A lysine on one strand of the target, a bacterial PPC domain-containing protein, sat at the heart of the site, held between a glutamate and the aromatic side chains of an antibody Fv. Every structure here was modeled, and every binding outcome is a prediction from those models, not a measurement.

Target: MLNYEFKKIKDTYILRLNKGAEIIQSIKDFCNENNIKTGTVQGIGAVNSATFGFFNPENKKYQERTFSDPREITSLLGNITTKNGEIYLHLHMNTSGADYNTIGGHLISATISLTGEIFITQIDTAIERFHDENTGLNLFKF

Starting Fv: VH: EVKLEESGGGLVQPGGSMKLSCVASGFNMDYFNMNWVRQSPEKGLEWVAEIINFDGEIVTYYAESVKGRFTISSDKSKRSVYLQMNNLRAEDTGIYFCSLEKDLVSYWGQGTLVTVSS VL: QAVVTQESALTTSPGETVTLTCRSSTGAVTGNDFANWVQEKPDHLFTGLIGGTSIRAPGVPARFSGSLIGDKAALTITGAQTDDEAIYFCALWLGKAWVFGGGTKLTVL

Folding the sequences together gives this model.
Amino acid sequence: MLNYEFKKIKDTYILRLNKGAEIIQSIKDFCNENNIKTGTVQGIGAVNSATFGFFNPENKKYQERTFSDPREITSLLGNITTKNGEIYLHLHMNTSGADYNTIGGHLISATISLTGEIFITQIDTAIERFHDENTGLNLFKF
Amino acid sequence: EVKLEESGGGLVQPGGSMKLSCVASGFNMDYFNMNWVRQSPEKGLEWVAEIINFDGEIVTYYAESVKGRFTISSDKSKRSVYLQMNNLRAEDTGIYFCSLEKDLVSYWGQGTLVTVSS
Amino acid sequence: QAVVTQESALTTSPGETVTLTCRSSTGAVTGNDFANWVQEKPDHLFTGLIGGTSIRAPGVPARFSGSLIGDKAALTITGAQTDDEAIYFCALWLGKAWVFGGGTKLTVL
Repeated sequence: MLNYEFKKIKDTYILRLNKGAEIIQSIKDFCNENNIKTGTVQGIGAVNSATFGFFNPENKKYQERTFSDPREITSLLGNITTKNGEIYLHLHMNTSGADYNTIGGHLISATISLTGEIFITQIDTAIERFHDENTGLNLFKF
Repeated sequence: EVKLEESGGGLVQPGGSMKLSCVASGFNMDYFNMNWVRQSPEKGLEWVAEIINFDGEIVTYYAESVKGRFTISSDKSKRSVYLQMNNLRAEDTGIYFCSLEKDLVSYWGQGTLVTVSS
Repeated sequence: QAVVTQESALTTSPGETVTLTCRSSTGAVTGNDFANWVQEKPDHLFTGLIGGTSIRAPGVPARFSGSLIGDKAALTITGAQTDDEAIYFCALWLGKAWVFGGGTKLTVL
């Protein structure tokens, strides 16, 4: 079974991520196969594994957590750019579980449990990222 | 399963240099938090340096006792973290461990011995 | 300079509950200090037990638990076993640095 199926209309791609697909790698693969270097991502769906990262700017501590219970994707948002000529995804995701509590953050990885419903809008320009020594972040380069 | 293996230790004279390696598997090299920690009879466990990779953004921290002399780095293609140690002193003698933090808990290698002696 | 303080030694018996503590010179230990507990057995065999105050590492027995008690981080062993005899280190994240305590030698007799 394919990780995803899609339809293209003008500059918009409508994707369905299939059960078992990992969201970050599937979108990366999709963008590479369709030569999408700049764009937006939005979606909803369901996952049974999600890993989020957080870097605390005050105490400089990095932390990462994985949640393995079934969860609804209440929002999946982010962008597609390039760094050193390679696809660079920056996605944030919010989820809710059986208790309706929301958990989310910077998306590291997540596995589709039922379906992922994603729209990607291609932007016909090039936006690179550069590492900023001052912030420690990969910023948009204009 | 996280697996860590240190190498590169040995005998070195004061003022010398040495590079330690930690080959690591079982985690995502685009998102990690790796540390070097050393152990000596006199000081117990002493944190040395940390490297954080957050989506390609590298942040490093150093203990005051090694700042300016030691450099922590990583190589994704070799799944390795390194500790370059310059201007070594007798007090740098110890067993050096790489340690990974994953899902808030720590994983440790077997260690590599560094002896700084004339 | 921040100092992390642990009991130097504790003695317990098989089946008893023992609690090791971890104090910071900078103030009360909170969840933002990310208390980590690490076990050392002979010959320098280190095993991470607890991180983030209370998260047990995979494969660590349920008799090990972590918490905050008063102003300190704590490692509690409920129903100590003879093979729990080891040195236990606490580490706290204190302003861009991990700071280790001196370790607690736990004897099980």

Residues are numbered sequentially along each chain. HC and LC mark the antibody's heavy and light chains, and unmarked residues belong to the target.

That lysine, K61, formed a salt bridge with HC E101 and lay against LC F34, LC W93 and LC W98. Along the same strand, Y62 met CDR-H2, and R65 met HC D103 and HC L104 of CDR-H3. Each round made paired changes to the best design so far, initially the starting Fv.

Round 1 combined HC G56Y in CDR-H2 with LC F34S in CDR-L1, and predicted binding held level. The tyrosine grazed K28 in place of K83 and N138, while the serine gave up the ring's packing on K61 and Q63. HC D103 also let go of R65. New contacts with N56, Y62 and N138 may have compensated, but neither change was kept.

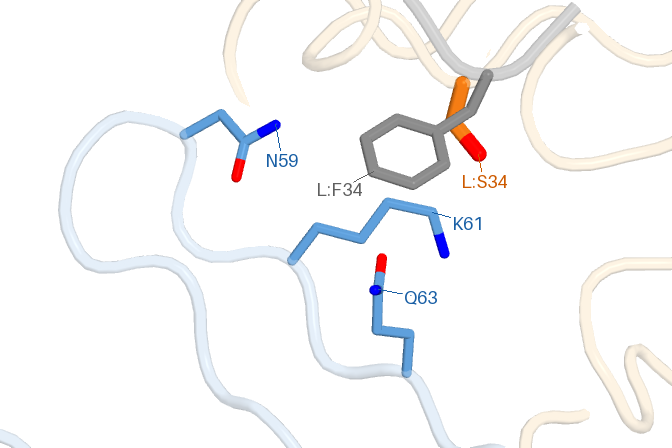
LC F34S near N59, K61 and Q63, with the old side chain in gray, the new one in orange and target residues in blue. Each close-up shows one of several predicted models, with close polar atoms joined by dashes; the description keeps to bonds found in a majority of the models.

In round 2, HC D55W and HC L104R brought a large predicted loss. The aspartate had packed on Y88, its backbone hydrogen-bonding to Y88 and N138, and the leucine had rested on R65. The complex could not be modeled reliably, so the cause is uncertain, though an arginine beside R65 would invite repulsion.

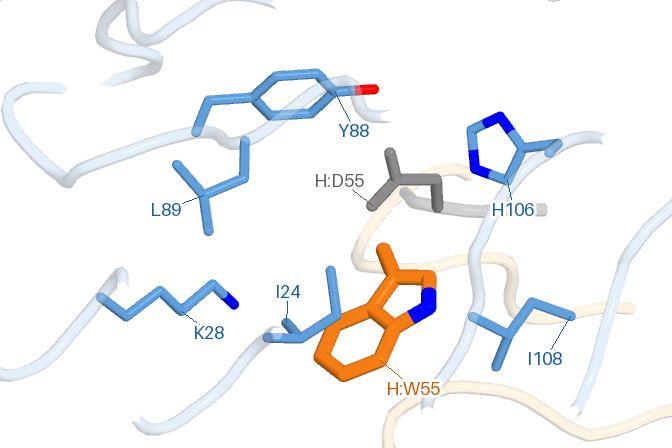
HC D55W with nearby target residues, including Y88, L89 and H106.

Round 3, HC G56K with HC D103T, scored far below the starting design and gave no trustworthy model. Threonine cannot reproduce the aspartate's salt bridge to R65, and the lysine added positive charge where glycine had brushed K83. Either could have mattered.

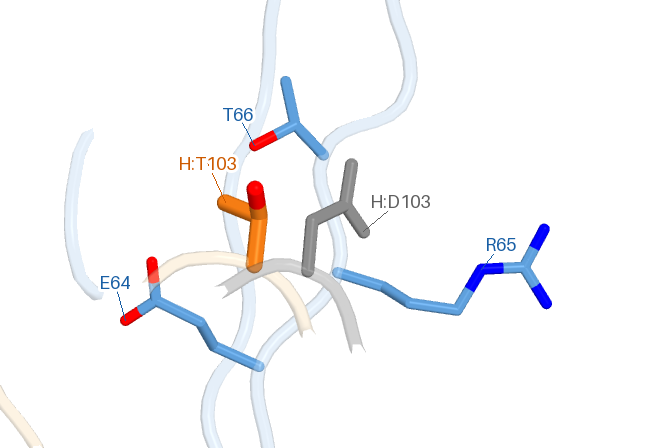
HC D103T beside E64, R65 and T66.

Round 4 tried HC N28D and HC F32Y in CDR-H1, with essentially no predicted effect. The aspartate lost a faint contact with I108, and the tyrosine skimmed Y62 as phenylalanine had. Both positions seemed peripheral, and the starting design stayed.

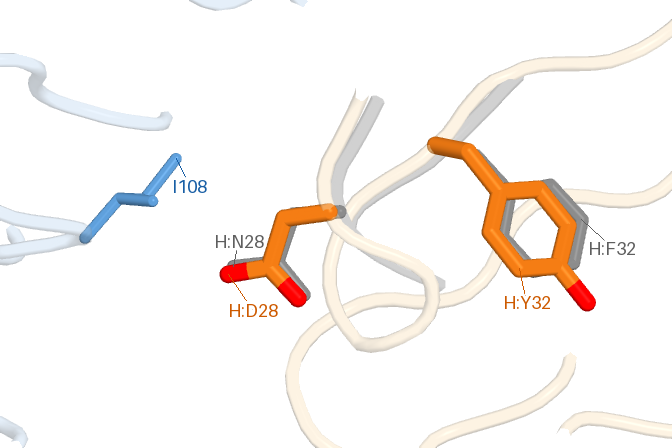
HC F32Y and HC N28D near I108.

HC F54Q and HC E101S, in round 5, were predicted to diminish binding sharply. A polar amide replaced the ring covering G53, Y62 and H106, and serine removed the charge paired with K61. With no dependable structure, the two costs could not be separated.

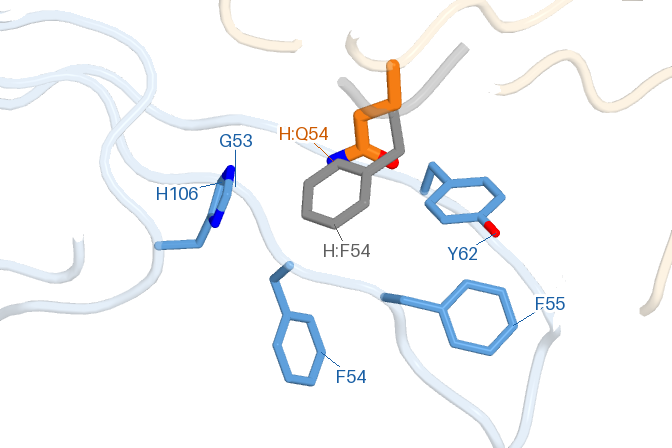
HC F54Q among G53, F54, F55, Y62 and H106.

Round 6 paired LC N32S with LC I55Y in CDR-L2 and produced a predicted loss. The tyrosine packed against R65 and hydrogen-bonded to it, where isoleucine had hardly reached. However, the serine lost a light touch on N59, and HC E57 stopped packing on N138. A new hydrogen bond alone did not ensure a better prediction.

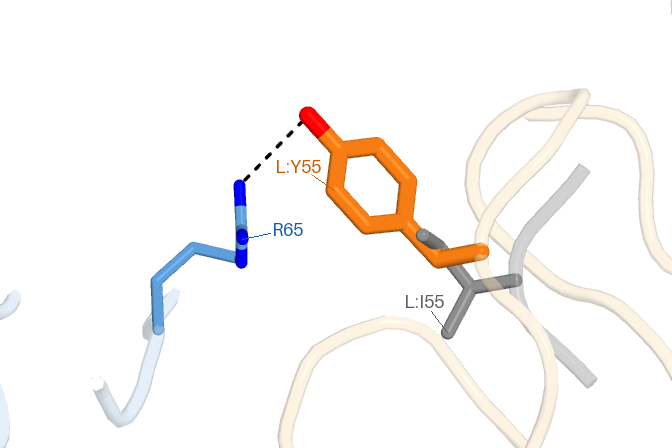
LC I55Y next to R65.

With HC G56P and HC L104F, round 7 scored far below the starting design, and the binder's placement became uncertain. Proline may have strained CDR-H2 where glycine had allowed freedom, or phenylalanine may have fitted poorly into leucine's place against R65.

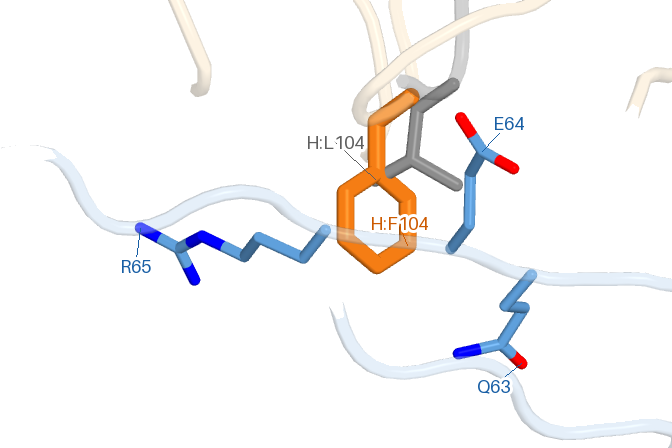
HC L104F alongside Q63, E64 and R65.

Round 8 introduced HC D103H and LC F34T, for a steep predicted loss and no credible model. The changes removed the acid facing R65 and the ring against K61 and Q63. Round 1 had tolerated a small polar residue at LC 34, which cast more suspicion on the histidine without settling the matter.

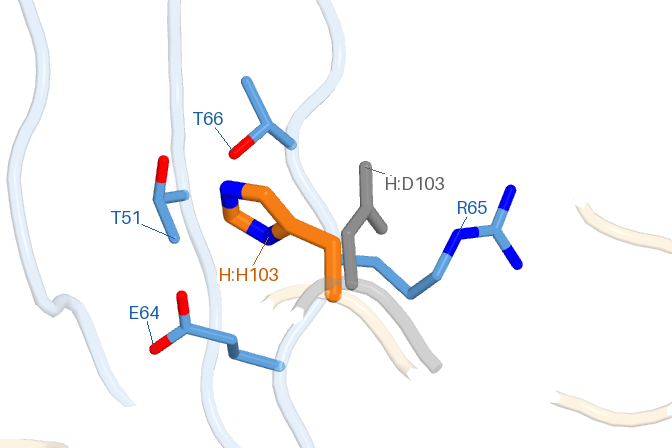
HC D103H near T51, E64, R65 and T66.

In round 9, HC Y31I and HC E57F were predicted to diminish binding greatly. The tyrosine had packed on H106 and I108 and hydrogen-bonded to H106. The glutamate had lain along L137 and N138, bonding to the latter's backbone. Neither new side chain could form such hydrogen bonds, but the model was too uncertain to explain the result.

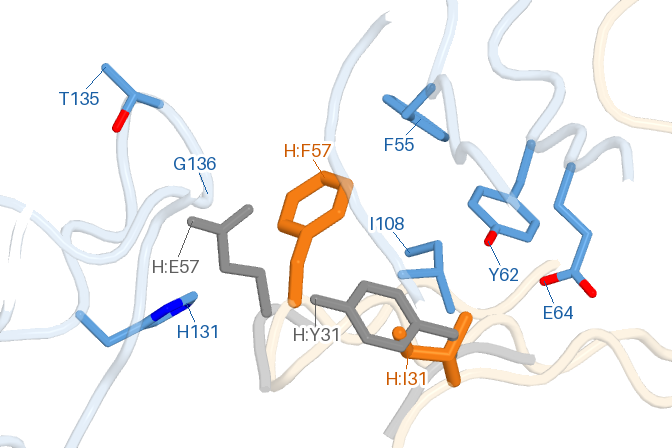
HC E57F and HC Y31I with surrounding target residues, including Y62, I108 and G136.

Round 10, HC F32M with HC F54L, scored about even with the starting design and was set aside. Methionine lost a marginal touch on Y62. Leucine still packed on Y62, though no longer on G53 or H106, suggesting that a hydrophobic side chain there could suffice without a ring.

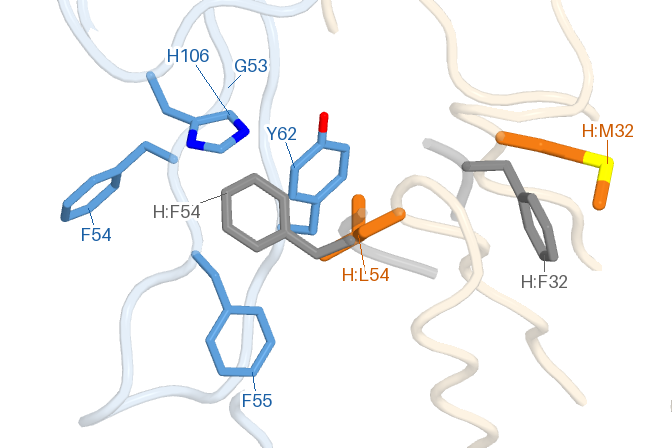
HC F54L and HC F32M near G53, F54, F55, Y62 and H106.

Predicted binding also held steady with HC Y31H and HC E57M in round 11, and neither was retained. Histidine kept the I108 contact and hydrogen-bonded to E64 instead of H106. Methionine stayed on L137 but left N138, while LC W93 picked up K60. The acid at HC 57 thus appeared dispensable.

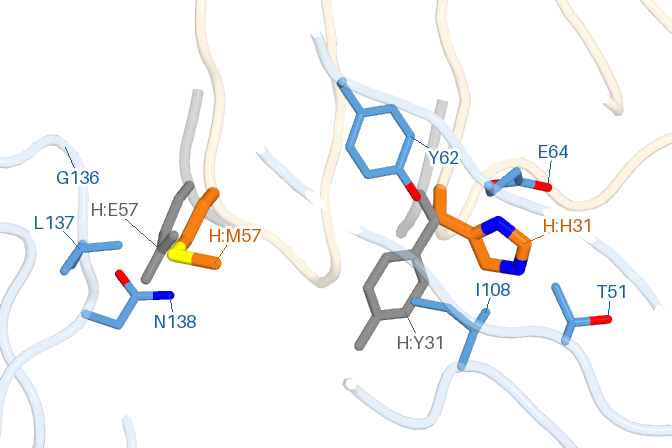
HC E57M and HC Y31H with target residues including E64, I108, L137 and N138.

Round 12 made HC E57S and HC D103W, and a large predicted loss followed, without a reliable structure. Serine may have been too short to reach L137, and tryptophan put a bulky neutral group where an acid had met R65. Every pair replacing HC D103 had now fared badly.

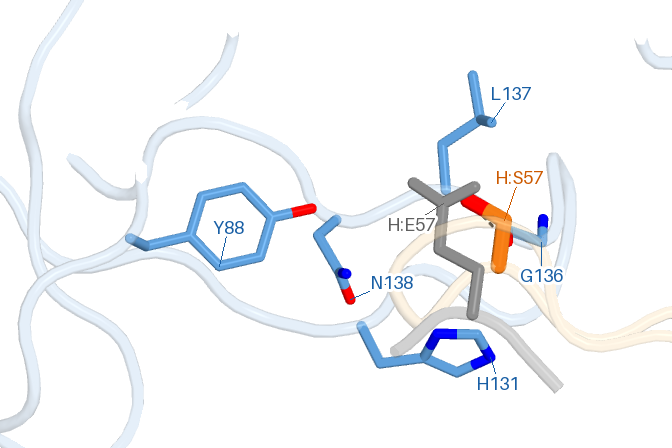
HC E57S near Y88, H131, G136, L137 and N138.

In round 13, HC E57R and LC N32D were predicted to boost binding. Arginine traded the contacts with L137 and N138 for packing on F55 and G136, plausibly using its long chain and flat guanidinium group. The aspartate only brushed N59, as asparagine had, although its charge may have suited nearby K60 and K61. Neither could take sole credit, and both were carried forward in the best design so far.

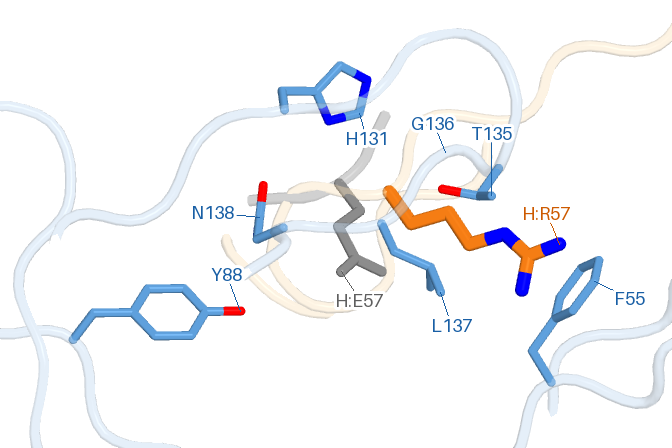
HC E57R with target residues including F55, G136, L137 and N138.

Round 14 added HC L104I and LC I55F and scored below the best design so far. Leucine had by then been packing on Q63 and R65, whereas its isomer held only R65. The phenylalanine gained packing on R65, but as in round 6, a ring at LC 55 accompanied a predicted loss.

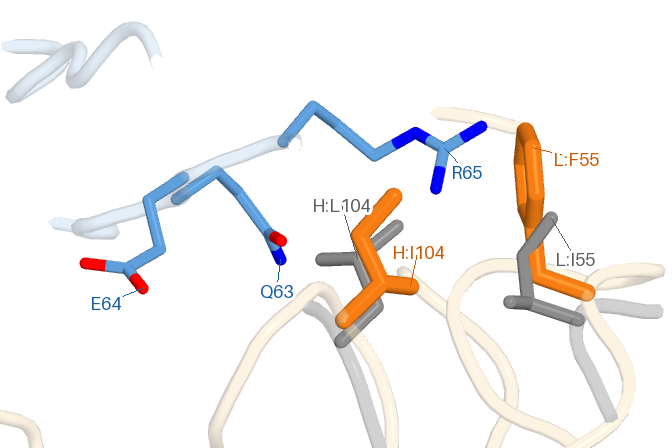
HC L104I and LC I55F beside Q63, E64 and R65.

Round 15 brought HC I52V and LC F34Y, and with them a predicted gain. The smaller valine still packed on Y62. Tyrosine preserved the ring's contacts with K61 and Q63 and added a hydrogen bond to Q63, a plausible but unproven source of the gain. Meanwhile, HC Y31 moved from H106 to Q63 and E64, and HC F54 exchanged the target's F55 for its F54. Both changes joined the best design so far.

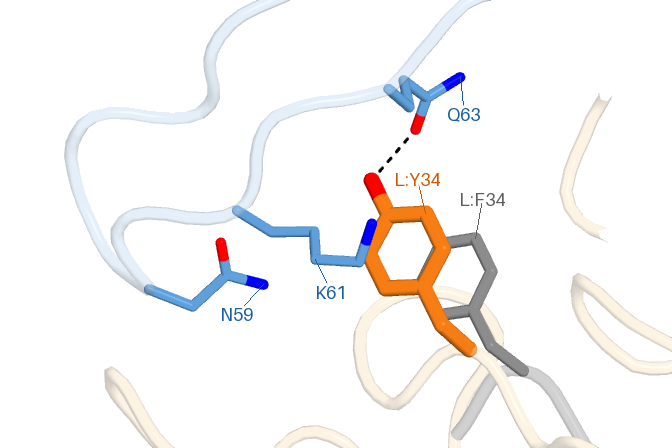
LC F34Y near N59, K61 and Q63.

In round 16, LC G31D and the reversion LC D32N left predicted binding about the same, so neither was adopted. LC 31 stayed clear of the target. The asparagine kept the backbone hydrogen bond that aspartate had by then formed with N59, and added bonds to N56 and E58. LC Y34 also bonded to N56, while LC W93 left K60. The acid evidently did not have to sit at LC 32, though moving it next door left the role of charge unresolved.

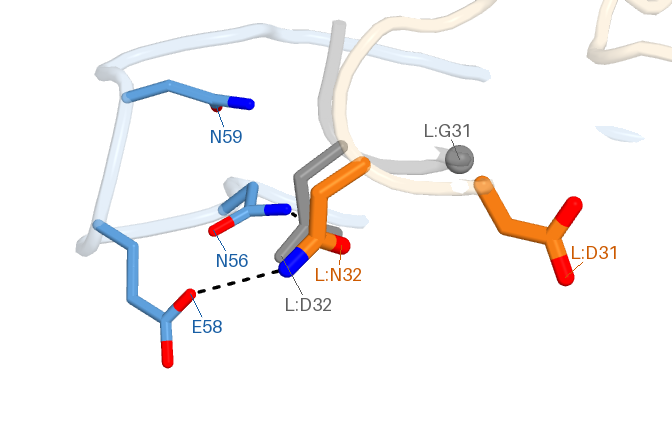
LC D32N and LC G31D near N56, E58 and N59.

The best design overall came from round 15 and carried HC I52V, HC E57R, LC N32D and LC F34Y. Its predicted binding was far above the starting design's, with moderate confidence in the modeled interface.

Final Fv: VH: EVKLEESGGGLVQPGGSMKLSCVASGFNMDYFNMNWVRQSPEKGLEWVAEIVNFDGRIVTYYAESVKGRFTISSDKSKRSVYLQMNNLRAEDTGIYFCSLEKDLVSYWGQGTLVTVSS VL: QAVVTQESALTTSPGETVTLTCRSSTGAVTGDDYANWVQEKPDHLFTGLIGGTSIRAPGVPARFSGSLIGDKAALTITGAQTDDEAIYFCALWLGKAWVFGGGTKLTVL

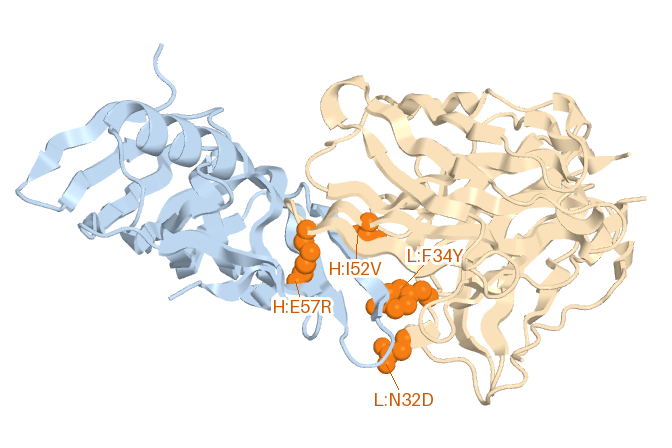
The final complex, with the target in pale blue, the binder in pale orange and the side chains that differ from the start as orange spheres.

Taken together, the predictions favored a binder that gripped the stretch from N59 to T66. K61 was met by an acid at HC 101 and by rings at LC 93, LC 98 and LC 34, where tyrosine also bonded to Q63. R65 was best served by aspartate at HC 103 and leucine at HC 104. Y62 suited hydrophobic partners, namely valine or isoleucine at HC 52 and phenylalanine or leucine at HC 54. Beyond that stretch, the models favored tyrosine or histidine at HC 31 against I108, and a long, flexible side chain at HC 57, with arginine reaching G136 and L137 in the best design.

The predictions argued against replacing HC E101, HC D103 or HC L104, and against rings at LC 55. Tryptophan at HC 55, glutamine at HC 54, isoleucine at HC 31, serine or phenylalanine at HC 57, and lysine or proline at HC 56 were also disfavored. Because changes always came in pairs, each of these cautions was shared with a partner.